Mutations in a minibinder designed against bacterial adenosylcobinamide kinase

The target was a bacterial adenosylcobinamide kinase, with the sequence: MAVAKNQVTLVLGPANSGKSEWAEKLAKQSNHPVTYVATAIADPNDPGWQKKLQKHASRRPTSWQTQEIPTALAEFIAQGTAQDCLLIDSLGTWVANLLVETEAEWEVTLTHFLDTLQQTSSQVILVGEETGWGVIPAYKSGRVFRDRLGNLTRQIGENAAEVYLITGGYALPLKAIGYPL

The starting minibinder had the sequence: SDQADELMAEFIEVLRDAGIPEESIQRIVAALLAVDPEGDEPGEEAVAVFRHIMDANGFSSDNLESEPGRTYWWLRIIAANIIKLLRRRKRRQR

Nothing was measured in a laboratory: all structures were predicted, and each outcome was judged from the modelled interface.

1. E13M + A80E made the starting design less likely to bind, by the model. In the binder's first helix, M13 lay against target Y139 as the glutamate had. In the fourth helix, A80 had only grazed target I41, whereas E80 pressed against it. A carboxylate beside a hydrophobic side chain may have been costly, but neither mutation was tested alone. The starting design remained the running best.

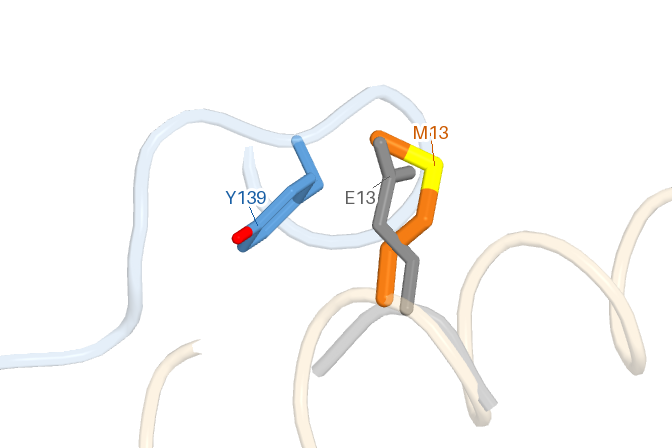
Binder mutation E13M is shown beside target Y139, with the old side chain in gray, the new one in orange and the target in blue. Each close-up shows one of several predicted models, with close polar atoms joined by dashes; the text goes by what most predictions agree on, which may be fewer bonds.

2. V14M + R76N left predicted binding about the same, and the pair was not kept. M14, in the binder's first helix, preserved the valine's contact with target Y139. In the fourth helix, the shorter, neutral N76 lost the arginine's salt bridge to target D43. Binder R51 and S61 also lost their hydrogen bonds to the target's N45 backbone and D46, respectively. Either these changes mattered little or opposing effects cancelled.

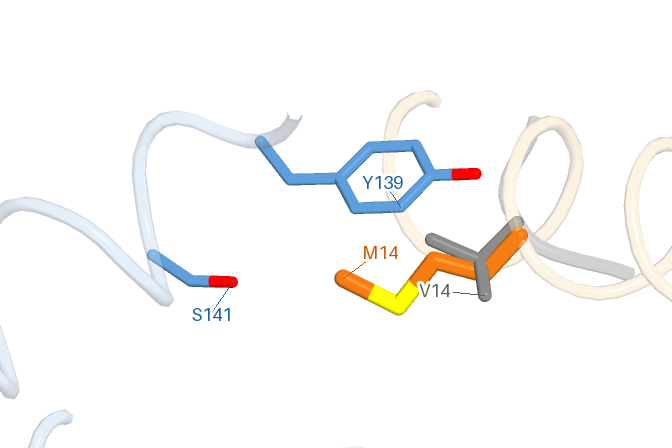
Binder mutation V14M is shown with target Y139 and S141.

3. E65Y made no appreciable difference in the model and was set aside. The glutamate, in a binder loop, had rested against target N16, and the larger tyrosine reached target A15 as well. An aromatic ring covering more of this part of the target apparently offered no net advantage over the acid.

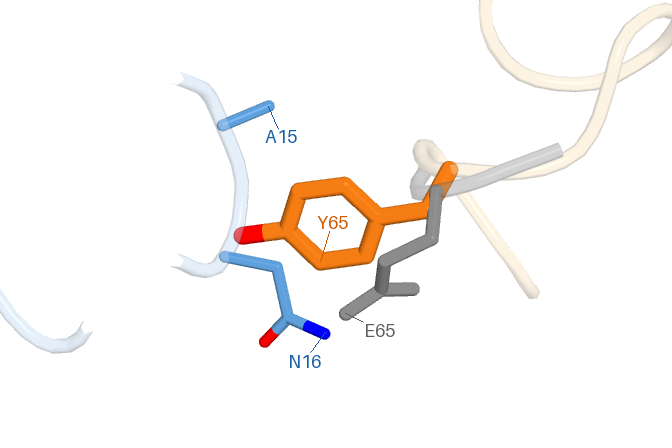
Binder mutation E65Y is shown with target A15 and N16.

4. V14M alone was expected to help, and this variant became the running best. Both side chains lay against target Y139, but the longer, more flexible methionine may have fitted the aromatic ring better. Elsewhere, binder R88 gained a salt bridge to target E105, while binder W74 lost contact with target G142. In hindsight, R76N had probably cancelled the benefit of V14M in step 2.

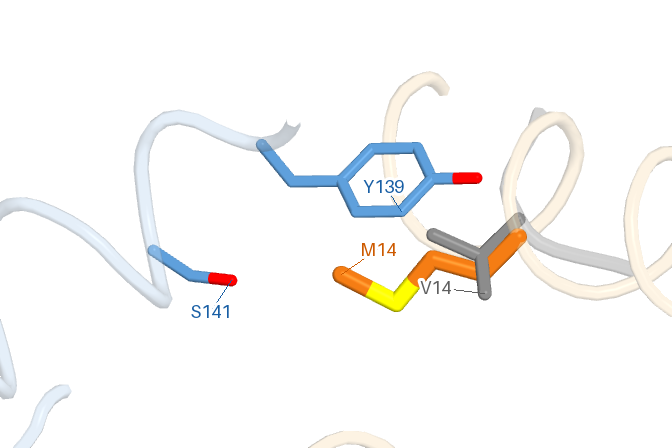
Target Y139 and S141 are drawn beside binder mutation V14M.

5. With I77Q, the model rated the design less likely to bind than the running best, and the mutation was dropped. I77, in the binder's fourth helix, had made a nonpolar contact with A96 in a target helix. Glutamine exchanged this for a hydrogen bond to target N97. The new bond probably could not repay both the lost hydrophobic contact and the cost of removing water from an amide.

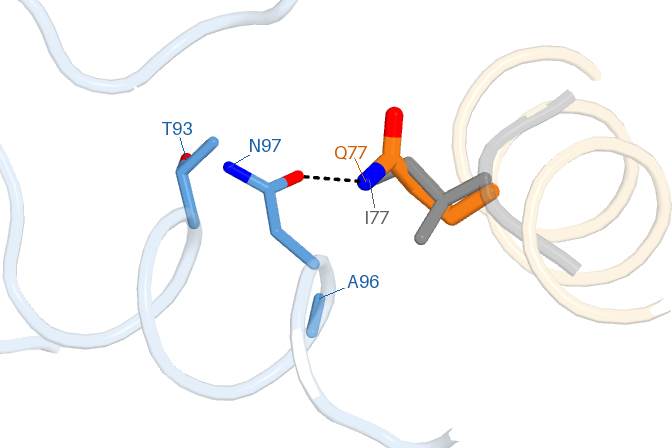
Binder mutation I77Q is shown with target T93, A96 and N97.

6. D17M + R51K was expected to hurt and was not carried forward. In the binder's first helix, D17 had formed a hydrogen bond with target Y139, which methionine merely brushed. In the third helix, K51 stayed against target D46 but lacked the arginine's salt bridge to target D43 and its hydrogen bond to the backbone of target N45. Both positions lost polar interactions, so either could have been responsible.

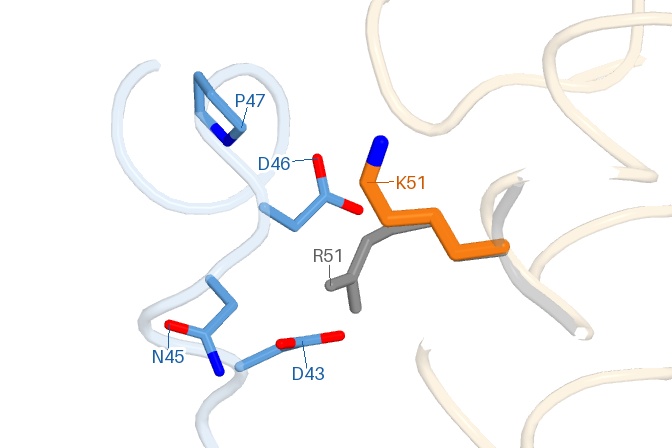
Binder mutation R51K is shown with target D43, N45, D46 and P47.

7. After L64F, the design was about as likely to bind as before, by the model, so leucine stayed. This binder loop residue had touched target W49 and K52 in the running best, whereas phenylalanine met only K52. Nearby, binder D62 came to rest against target G48. The ring made no steady contact with the target's tryptophan, and its extra bulk seemed to add little.

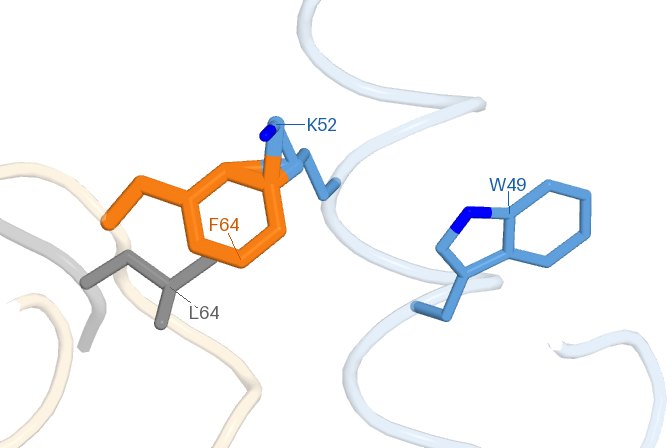
Binder mutation L64F is shown with target W49 and K52.

8. R51A lowered the modelled likelihood of binding and was discarded. Cutting the side chain back to a methyl group removed the salt bridge to target D43 and the hydrogen bond to the target's N45 backbone, leaving only a glancing contact with target D46. Binder W74 regained contact with target G142. The result suggested that the target's acidic loop favored a long, positively charged partner.

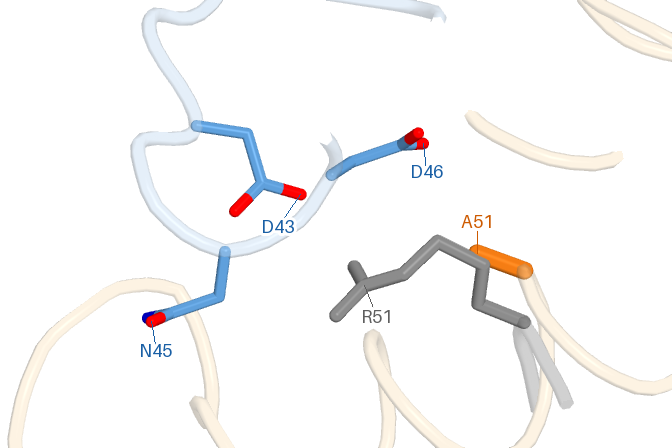
Binder mutation R51A is shown with target D43, N45 and D46.

9. W74F was expected to hurt, and tryptophan was retained. From the binder's fourth helix, W74 had spanned target L99, S141 and F145. Phenylalanine kept the hydrophobic partners but no longer reached S141, and the salt bridge between binder R88 and target E105 also disappeared. Aromatic character alone seemed insufficient, perhaps because the larger indole filled this site more completely.

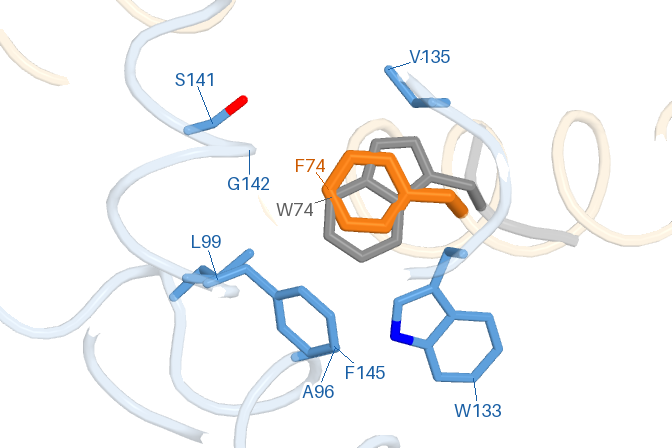
Binder mutation W74F is shown among target residues including L99, S141, G142 and F145.

10. R51K on its own left the design less likely to bind, by the model, and was not kept. This time lysine formed salt bridges with target D43 and D46, yet it still lacked the hydrogen bond to the backbone of target N45. Every replacement of binder R51 had lost that bond. Positive charge therefore appeared to be only part of the requirement, with the reach and hydrogen-bonding geometry of arginine's guanidinium group probably supplying the rest.

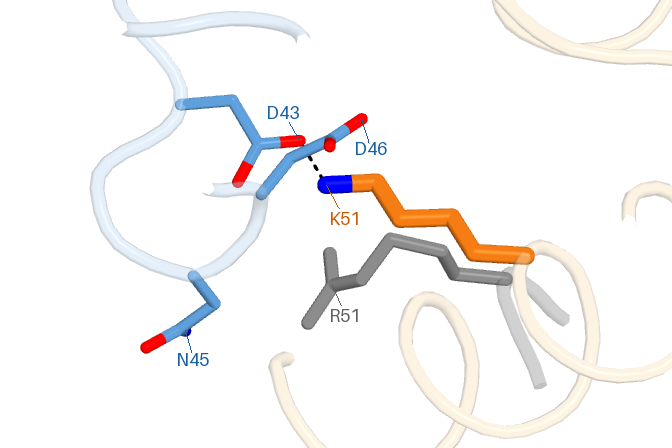
Target D43, N45 and D46 are drawn around binder mutation R51K.

11. R76N + R88Y, both in the binder's fourth helix, was expected to hurt, leaving the running best unchanged. N76 again lost the salt bridge to target D43. Y88 kept neither the arginine's salt bridge to target E105 nor its contact with target V100. Binder W73 also parted from target W49, and binder N81 lost its backbone hydrogen bond and packing with target L99 while gaining packing against V100. Removing positive charges opposite target acids was a plausible cause, although each mutation's share was unresolved.

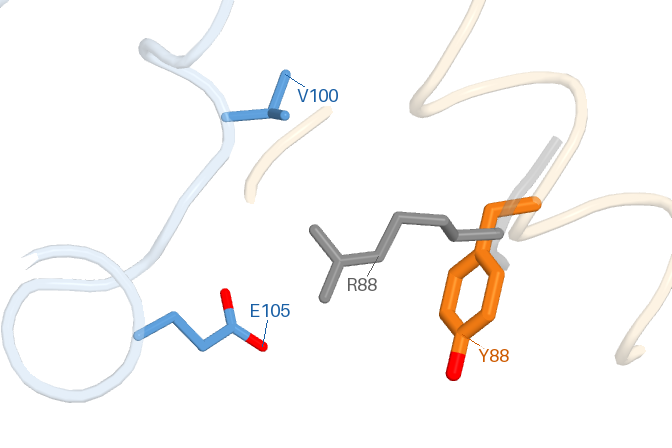
Binder mutation R88Y is shown with target V100 and E105.

12. K84Q was essentially neutral in the prediction and was not adopted. The lysine, in the binder's fourth helix, had donated a hydrogen bond to the backbone of target N97 and leaned on target V100. Glutamine retained only the V100 contact, suggesting that this particular hydrogen bond contributed little.

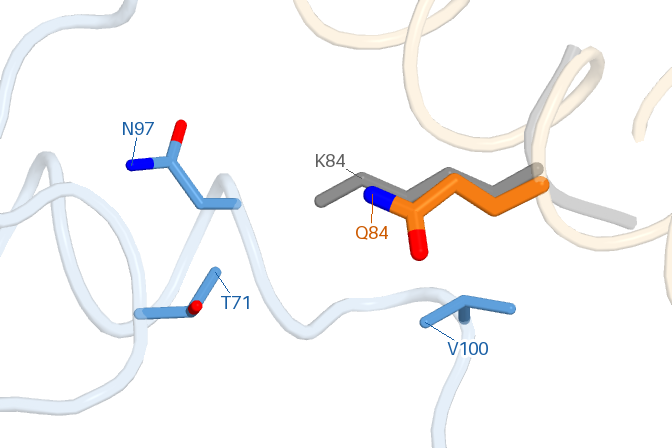
Binder mutation K84Q is shown with target T71, N97 and V100.

13. E13Y + L64A was expected neither to help nor to hurt, and the running best stood. Binder Y13 settled against target Y139, which E13 had scarcely reached in the running best. In the binder loop, A64 still touched target K52 but lost target W49, and binder S61 also stopped packing against that tryptophan. Both mutated positions appeared tolerant, although a gain at one could have masked a loss at the other.

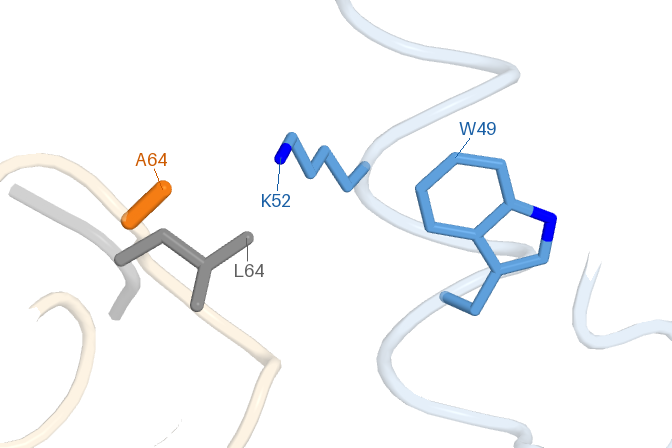
Binder mutation L64A is shown with target W49 and K52.

14. E6V left the modelled likelihood of binding roughly unchanged and was not retained. The glutamate, in the binder's first helix, had formed a salt bridge with target K140, whereas valine made no lasting contact with the target. This ion pair seemed dispensable, as often happens when water can satisfy both charges nearly as well.

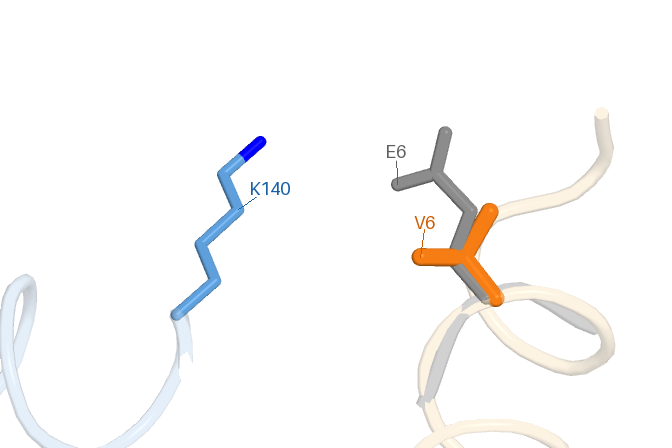
Binder mutation E6V is shown with target K140.

15. E10D + H52D made the design more likely to bind, by the model, and both mutations joined V14M in the running best. In the binder's first helix, D10 kept the hydrogen bonds to the backbone of target K140 and S141 and to the S141 side chain, while its packing narrowed to target Y139. A shorter acid may have held these bonds with less loss of flexibility. In the binder's third helix, neither H52 nor D52 made steady contact with the target, though an indirect effect was possible. The contacts did not establish which mutation produced the gain.

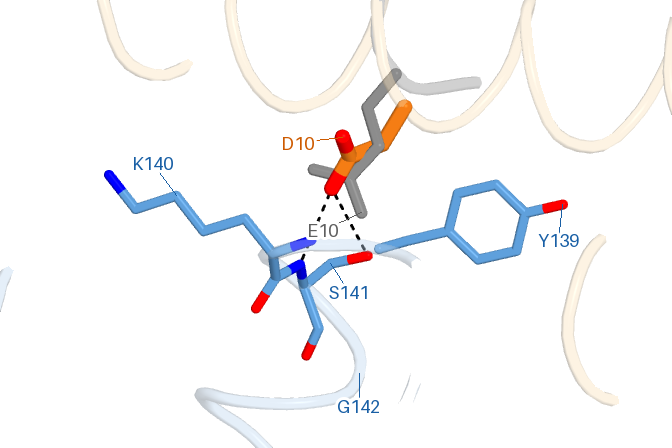
Binder mutation E10D is shown with target Y139, K140, S141 and G142.

The best design overall carried E10D + V14M + H52D and was, by the model, far more likely to bind than the starting design. Its sequence was: SDQADELMADFIEMLRDAGIPEESIQRIVAALLAVDPEGDEPGEEAVAVFRDIMDANGFSSDNLESEPGRTYWWLRIIAANIIKLLRRRKRRQR

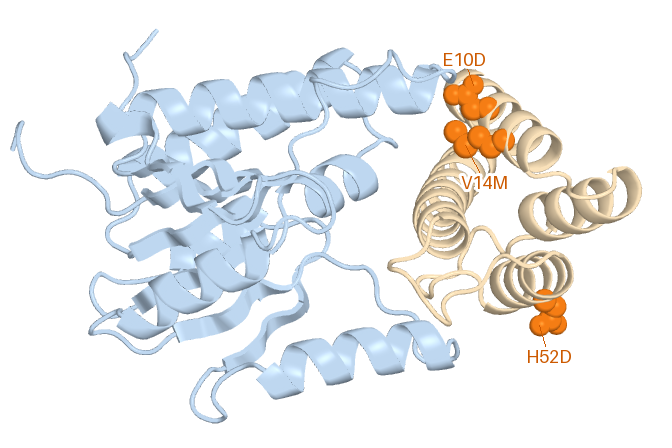
The whole final complex is shown with the target in pale blue, the binder in pale orange and the side chains that differ from the start as orange spheres.

Taken together, the predictions favored a binder that engaged three regions of the target. At the acidic loop containing target D43, N45 and D46, they favored arginine at binder position 51, which combined salt bridges with a backbone hydrogen bond. Binder R76, also paired with target D43, appeared worth keeping, although it was only ever changed alongside another residue.

On the largely nonpolar surface formed by target A96, L99, V100 and F145, the model preferred a large aromatic side chain at binder position 74 and a hydrophobic one at 77, supplied by tryptophan and isoleucine. Binder N81 added hydrogen bonds to the target backbone here, but its importance was not tested. Around target Y139 to S141, the model preferred methionine to valine at binder position 14. The best design also placed a short, hydrogen-bonding acid, D10, in this region, though its benefit was seen only together with binder D52.

Binder positions 6, 64, 65 and 84 tolerated the substitutions tried, and added aromatic bulk in the binder loop brought no predicted gain. The predictions argued against replacing binder R51, even with lysine, shrinking W74 or making I77 polar. Less directly, they also disfavored removing the binder arginines opposite target D43 and E105, or placing an acid against target I41.